Residue replacements in a minibinder against a DUF302 domain-containing protein

Target, a DUF302 domain-containing protein from Petrocella atlantisensis: MNTIYKVQTDKSIFNAKNDLVNNLKTIGFGVLFELNFKDKVEEKGFKLANNFIMMDVCNPSTASEILTQNIEMGYILPCKVVIYENNDQRYVGLLKPTIMVDLISTEYRKIAQEIEEKMINAINLSA

Starting binder, 64 residues: DEEADRFDVDKYTDDQLHLIMLQLAEQTLMLMDLQDEIGENPAVKQRIETNLSIIEKIQNKLAQ

This is the structural model for those sequences.
Amino acid sequence: MNTIYKVQTDKSIFNAKNDLVNNLKTIGFGVLFELNFKDKVEEKGFKLANNFIMMDVCNPSTASEILTQNIEMGYILPCKVVIYENNDQRYVGLLKPTIMVDLISTEYRKIAQEIEEKMINAINLSA
Amino acid sequence: DEEADRFDVDKYTDDQLHLIMLQLAEQTLMLMDLQDEIGENPAVKQRIETNLSIIEKIQNKLAQ
Repeated sequence: MNTIYKVQTDKSIFNAKNDLVNNLKTIGFGVLFELNFKDKVEEKGFKLANNFIMMDVCNPSTASEILTQNIEMGYILPCKVVIYENNDQRYVGLLKPTIMVDLISTEYRKIAQEIEEKMINAINLSA
Repeated sequence: DEEADRFDVDKYTDDQLHLIMLQLAEQTLMLMDLQDEIGENPAVKQRIETNLSIIEKIQNKLAQ
């Protein structure tokens, strides 16, 4: 069982991130939060060698529908995407919505599968 | 750093390492915010440094 979907990219992490933001927008997903962890760590006077972009992404209409039906789904929303380096290798990763919804209730698995398929496609186009 | 040295990346799957790394990153962000509020604290600073060392070990393992 793979909890993380990931794909390697030859793009810079910044180009992959920009392309991902645009491709997510075409499927109704906006970025609620974005932070490059390396930049933040260095701003505070510590060191980290690799870029690590953390993103919370959300389709507001889908999120509203899910939360109206079960507010406890807020524990696993919004969806989390990471874009990171491992030395000279770069990746785009998704914490799978299908895995996360099952922690709360299996009744949302079908909608999570549909979302996950769309997000995986957007990630593949962006990598 | 004894804790970072004892962290064994080979005990975990790649998926588990990703989740541990995300949790450590989130904890580290919270600890840095805490120091903004209360000033630099040696124990908090050490926790941050340990977390960053473990994150780097995970990143190196995942690059293999």

The site on the target spans a helix carrying Phe37, Val41 and Lys44, a loop running from Phe46 to Asn50, and strands that contribute Ile4, Lys6, Phe52, Met54, Val82 and Tyr84. All structures and outcomes here are computed predictions, untested by experiment. The starting binder has no reliably modelled binding position. It is the first incumbent, the best design so far, on which each step is built and against which it is judged.

The first step is H18Q in binder helix 2, where no contacts can be assigned to the original histidine. As a result of H18Q, predicted affinity holds. The binder still cannot be placed with confidence, and His18 stays.

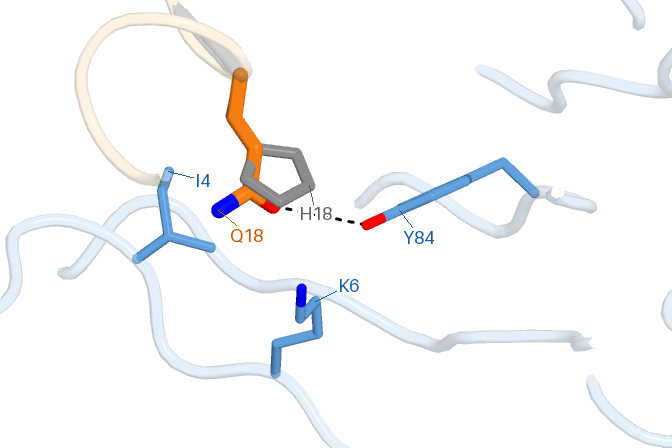
H18Q near target Ile4, Lys6 and Tyr84, with the old side chain gray, the new one orange and target residues blue. Each close-up shows one of several predicted models, with close polar atoms joined by dashes; the text follows the consensus of the predictions, so the two can differ.

Next, I55V shortens a side chain in binder helix 3 that likewise has no assigned partners. In a word, the prediction for I55V is neutral. No dependable complex emerges, so the starting design remains the incumbent.

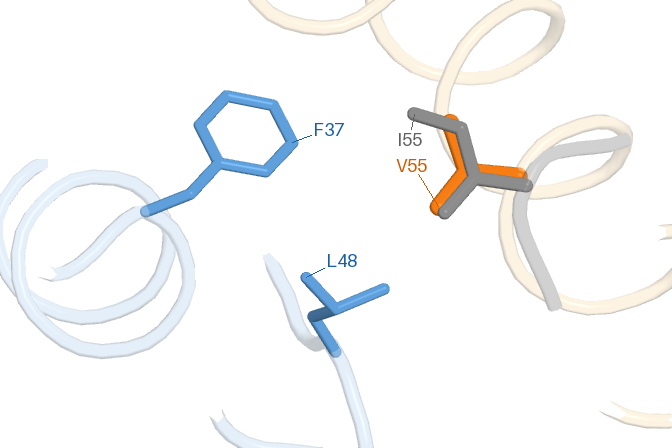
I55V with target Phe37 and Leu48.

Q59I exchanges a polar helix 3 residue, also without assigned contacts, for a branched hydrophobic one. On Q59I, the prediction is that binding goes up. The binder now takes a defined position, with its Ile59 against target Asn50, perhaps because a nonpolar side chain is easier to bury there. This design becomes the incumbent.

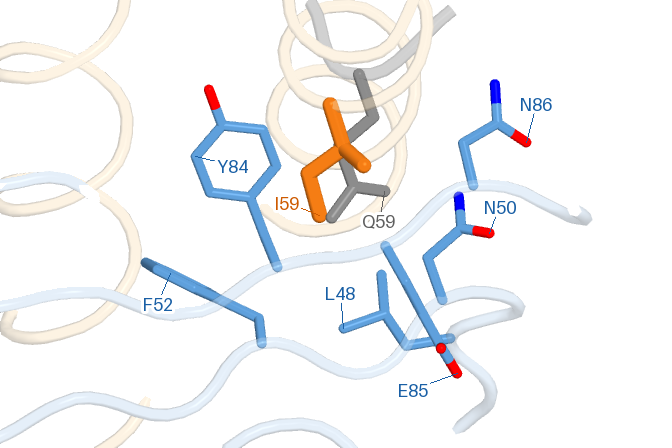
Q59I with target residues including Asn50, Phe52 and Tyr84.

L22T/A25L/E49D alters binder Leu22, which rests on target Val82, Ala25, which meets target Phe37 and Met54, and Glu49, which lies against target Phe46. The combined substitution sharply reduces predicted affinity for the target. The binder loses its defined position. Lost hydrophobic contact or crowding could be responsible, but this step cannot separate the replacements.

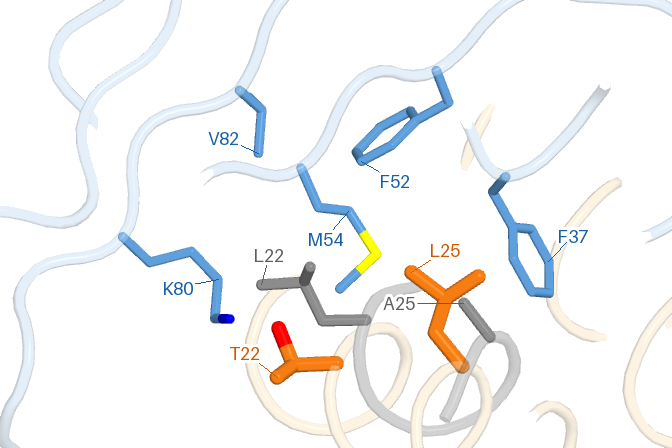
A25L and L22T with target residues including Phe37, Met54 and Val82.

D14E/E56M/A63Q follows. In the incumbent, Asp14 grazes target Lys6 and Ala63 contacts target Asn86 and Tyr91, while Glu56 lies along target Leu48 and Ala49, hydrogen bonding to the Ala49 backbone and to Asn50. As a result of these replacements, computed affinity decreases. No reliable complex remains. Methionine cannot reproduce the glutamate's hydrogen bonds, a plausible cause, although the other changes may contribute.

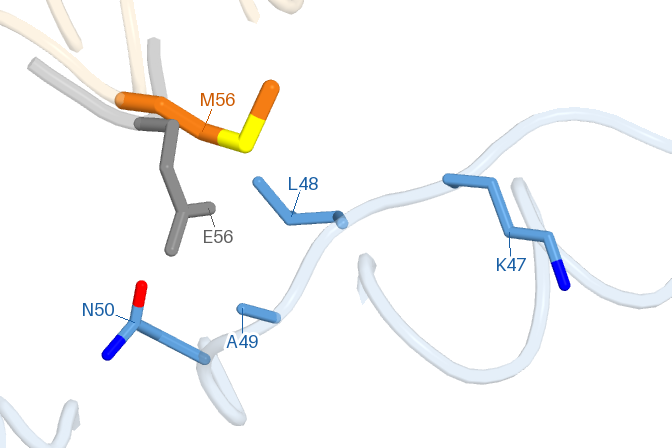
E56M with target Lys47, Leu48, Ala49 and Asn50.

A25L is then made alone, enlarging the binder alanine that faces target Phe37 and Met54. Summed up in a word, its predicted binding is worse. This replacement suffices to unsettle the modelled complex, suggesting that leucine has too little room. The loss is smaller than with L22T/A25L/E49D, so one or both of the other changes probably added to that penalty.

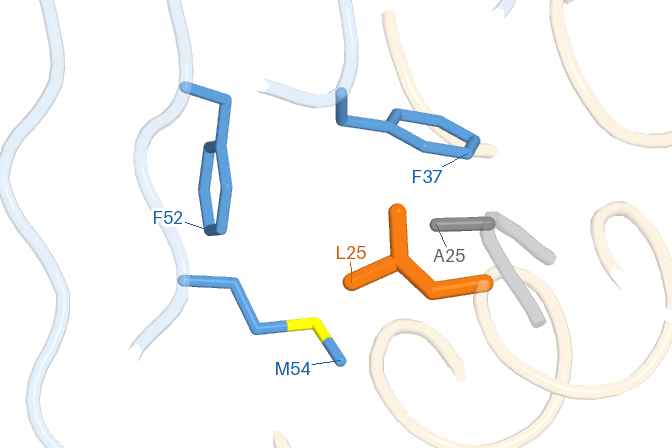
A25L with target Phe37, Phe52 and Met54.

I59M puts a longer, unbranched side chain where binder Ile59 touches target Asn50. For I59M, modelled binding goes down. Met59 reaches target Phe52 as well as Asn50, and its backbone hydrogen bonds to target Asn86, but binder Asn60 loses its bond to Asn50. That loss and methionine's flexibility may outweigh the added contacts. Ile59 is retained.

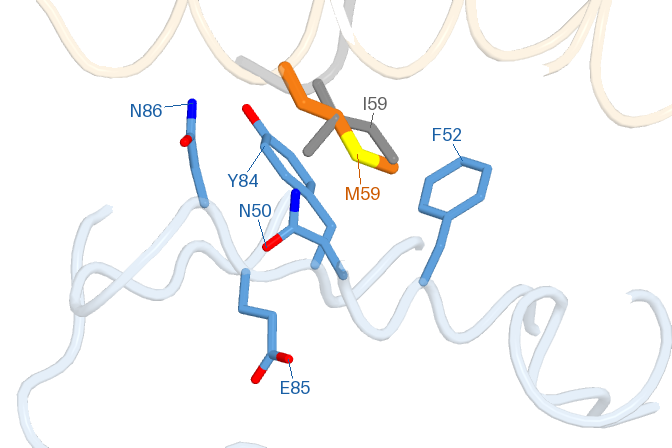
I59M with target residues including Asn50, Phe52 and Asn86.

E56D shortens the binder's acidic side chain beside target Leu48, Ala49 and Asn50 by one methylene group. The substitution greatly enhances predicted affinity for the target and is carried forward. Asp56 keeps the earlier interactions and adds hydrogen bonds to the backbone of target Asn50 and from its own backbone to that residue. Binder Leu52 and Ile55 now meet target Leu48, and Ile59 gains target Tyr84. The shorter side chain appears to let helix 3 settle closer to the loop.

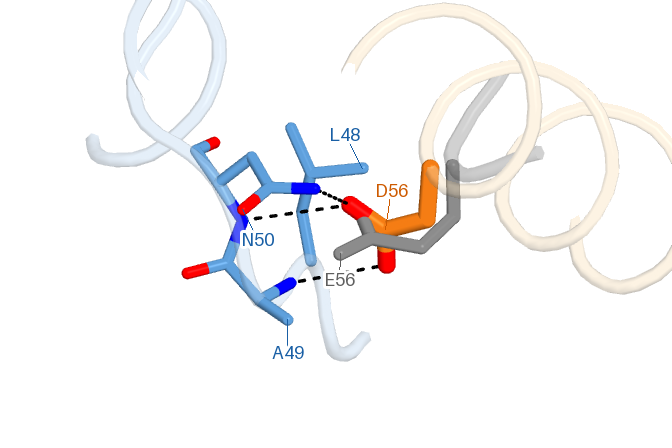
E56D with target Leu48, Ala49 and Asn50.

K45E/I59Q/N60D changes binder Lys45, which contacts target Phe46, Ile59, which sits among target Asn50, Phe52 and Tyr84, and Asn60, which hydrogen bonds to target Asn50. As a result, expected affinity falls steeply. The binder can no longer be placed reliably. Undoing the helpful isoleucine is a likely contributor, though the two new negative charges cannot be excluded.

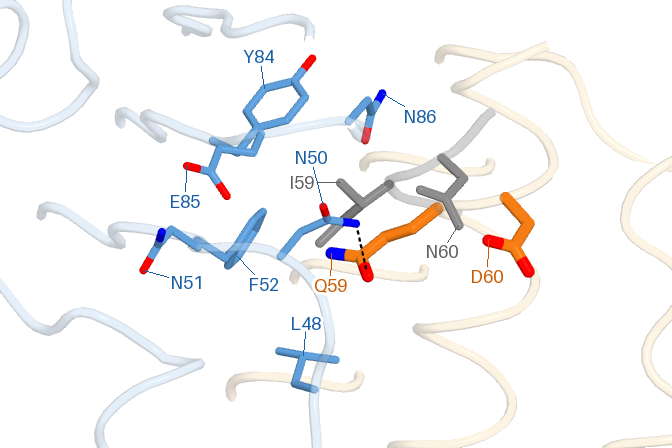
I59Q and N60D with target residues including Asn50, Phe52 and Tyr84.

R6A/L34K/N60D replaces binder Arg6 and Leu34, neither in persistent contact with the target, along with Asn60, the partner of target Asn50. The predicted result, in a word, is better, and all three replacements enter the incumbent. Binder Asp60 keeps the hydrogen bond, Ala6 and Lys34 make no lasting contact, and the Ala63 backbone loses a bond to target Asn86. The contacts do not explain the gain.

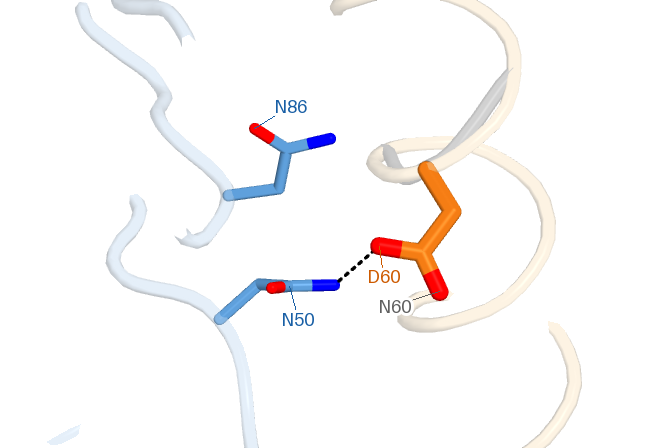
N60D with target Asn50 and Asn86.

H18D removes a binder ring that now lies against target Ile4 and Tyr84 and hydrogen bonds to the tyrosine. With H18D, predicted binding goes down. Asp18 retains target Ile4 and forms a salt bridge with target Lys6, but leaves Tyr84. Binder Met21 picks up that tyrosine and binder Asp60 bonds to target Asn86, yet these gains apparently cannot replace the histidine's interactions.

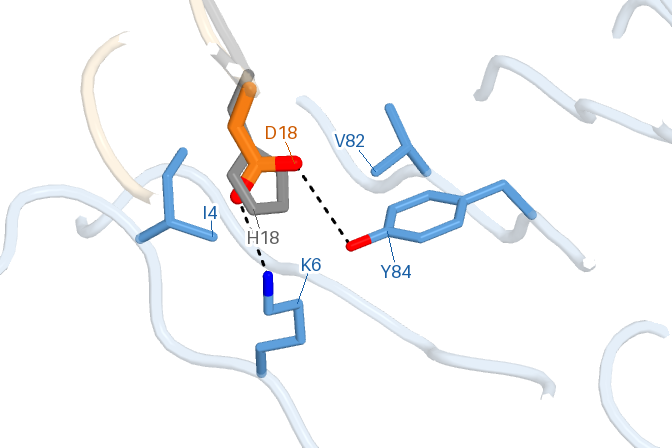
H18D with target Ile4, Lys6, Val82 and Tyr84.

L19I moves the branch point of a binder side chain that only brushes target Leu95. The substitution is neutral with respect to predicted affinity. Isoleucine makes the same marginal contact, as might be expected at the edge of an interface, and Leu19 stays.

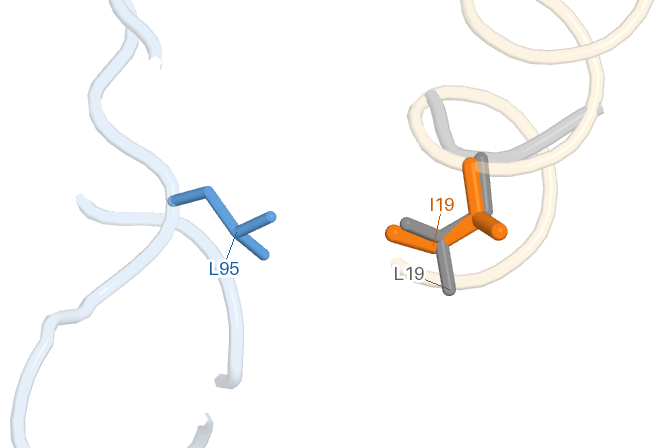
L19I with target Leu95.

A25W/M32W/D60N acts on binder Ala25, beside target Phe37 and Met54, on Met32, against target Val41, Lys44 and Phe46, and on Asp60, bonded to target Asn50. As a result of the three replacements, modelled affinity decreases greatly. No credible binding position is found. The tryptophans may be too bulky, which would agree with the result for leucine at position 25, but neither is tested alone.

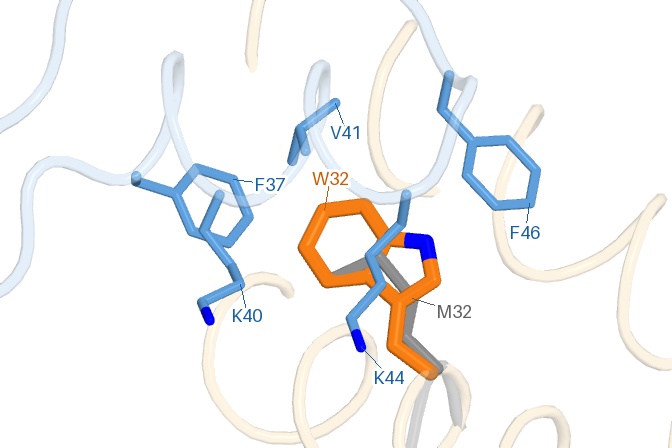
M32W, with the variant overlaid on the earlier design's pose, near target residues including Val41, Lys44 and Phe46.

A63T adds a hydroxyl and a methyl group near the binder's C terminus, where alanine touches target Asn86, Gln89 and Tyr91. The computed effect is best summed up as neutral. Thr63 additionally contacts target Tyr84 and Glu85 and hydrogen bonds to Asn86, but the cost of removing water from polar groups may offset this. Ala63 is kept.

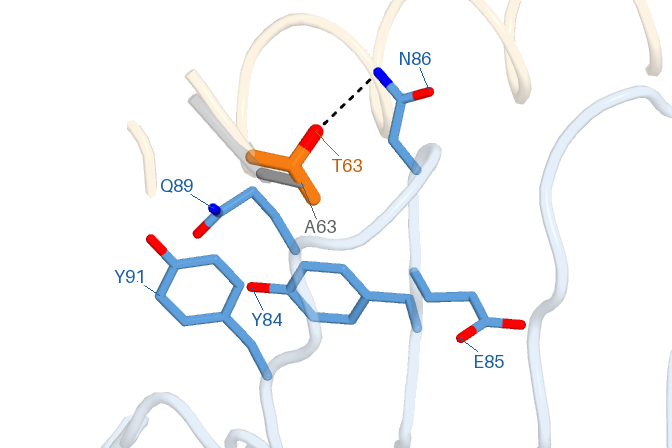
A63T with target Tyr84, Glu85, Asn86, Gln89 and Tyr91.

D60V places a nonpolar residue where binder Asp60 hydrogen bonds to target Asn50. For D60V, predicted binding stays put. Val60 only skims target Asn50 and Asn86, and the backbone of binder Asp56 loses its bond to Asn50. These particular hydrogen bonds seem dispensable, and the incumbent is unchanged.

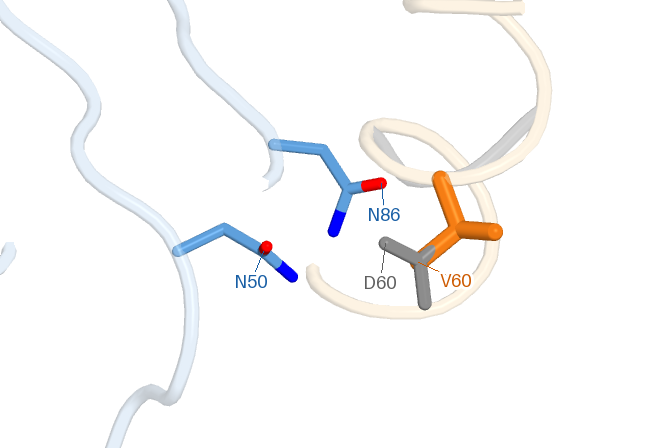
D60V with target Asn50 and Asn86.

D60N returns the same partner of target Asn50 to its original amide. The substitution leaves expected affinity about level, and Asp60 remains. Asparagine also bonds to Asn50, so the charge seems unimportant. By inference, the earlier gain from R6A/L34K/N60D owes more to R6A, L34K or both, possibly through the binder's own fold.

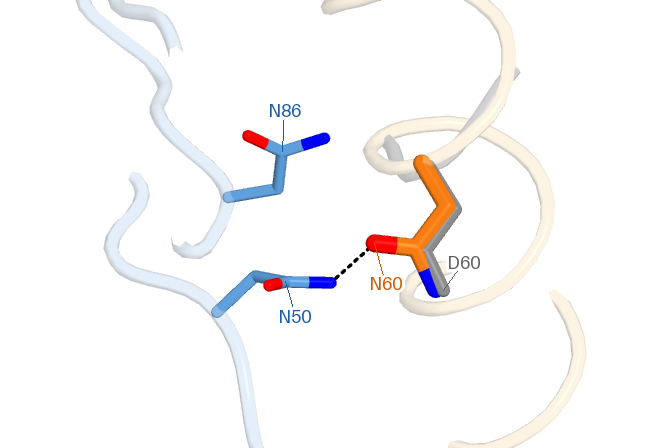
D60N with target Asn50 and Asn86.

M32E introduces a carboxylate where binder Met32 lies against target Val41, Lys44 and Phe46. As a result of M32E, predicted affinity drops sharply. Glu32 still touches target Val41 and Lys44, but loses Phe46 and forms no salt bridge with the lysine. This patch probably acts as a hydrophobic surface despite the nearby positive charge.

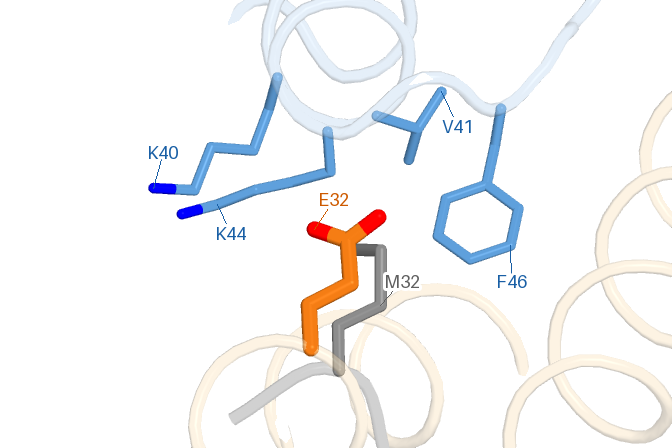
M32E with target Lys40, Val41, Lys44 and Phe46.

L22S/Q35M/I59V replaces binder Leu22, on target Val82, Gln35, at the fringe of target Phe46, and Ile59, among target Asn50, Phe52 and Tyr84. In brief, the prediction is far worse. Ser22 has no stable contact and Val59 loses target Phe52, although Met35 settles on target Phe46 and binder Ile55 reaches Phe52. Shrinking two hydrophobic side chains is the likely cost, with the share of each unresolved.

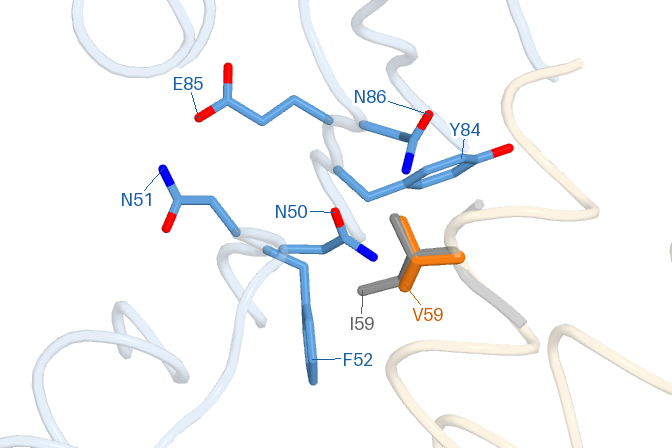
I59V with target residues including Asn50, Phe52 and Tyr84.

D56L substitutes a nonpolar side chain of similar shape for the binder aspartate that contacts target Leu48 and hydrogen bonds to Ala49 and Asn50. With D56L, computed binding goes far down. Leu56 retains only target Leu48. Binder Leu52 and Ile55 lose that residue and Ile59 loses target Phe52, while binder His18, Leu19 and Leu29 gain target Lys6, Thr3 and Lys40, respectively. The binder appears to shift once its polar anchor on the loop is gone.

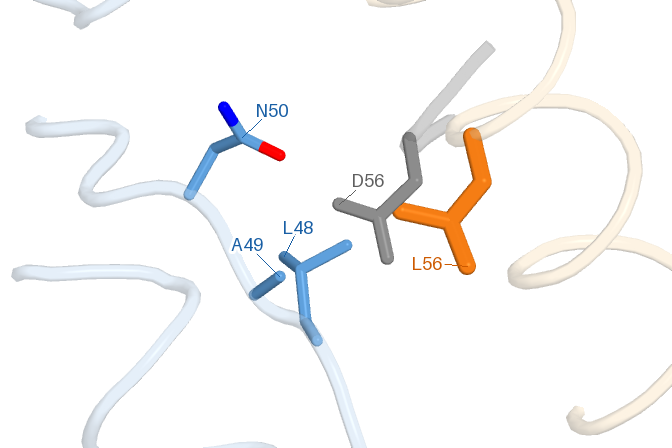
D56L with target Leu48, Ala49 and Asn50.

The best design overall carries R6A/L34K/E56D/Q59I/N60D. It has a confidently modelled interface and is predicted to bind far better than the start.

Final binder: DEEADAFDVDKYTDDQLHLIMLQLAEQTLMLMDKQDEIGENPAVKQRIETNLSIIDKIIDKLAQ

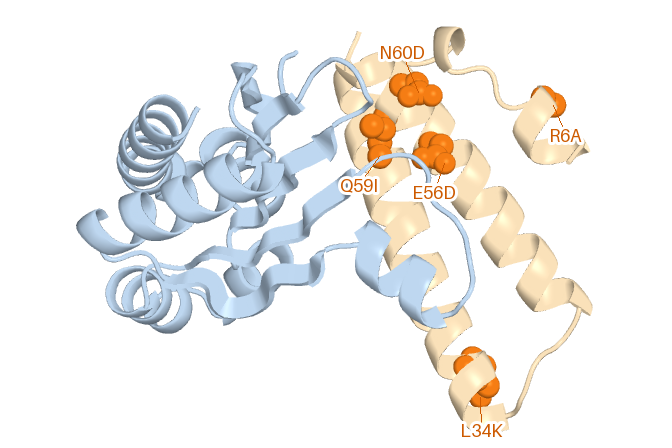
The whole final complex, with the target pale blue, the binder pale orange and side chains that differ from the start as orange spheres.

Against this target, the predictions favor hydrophobic packing by binder helices 2 and 3, joined to a short polar anchor. The clearest preferences are aspartate at binder position 56, bonded to the target loop at Ala49 and Asn50, and isoleucine at 59, against target Asn50, Phe52 and Tyr84. On helix 2 they favor histidine at 18 beside target Tyr84, a small residue at 25 facing target Phe37 and Met54, and nonpolar methionine at 32 on target Val41 and Phe46. Binder Leu22, Leu52 and Ile55 extend the packing, and binder Asp14 and Asp36 form salt bridges with target Lys6 and Lys44, although their individual worth is not established.

Binder positions 19, 60 and 63 tolerate the single replacements tried, and extra contacts alone do not ensure better predicted binding. The predictions argue against bulk at 25, a carboxylate at 18 or 32, a longer or nonpolar side chain at 56, and a polar or more flexible one at 59.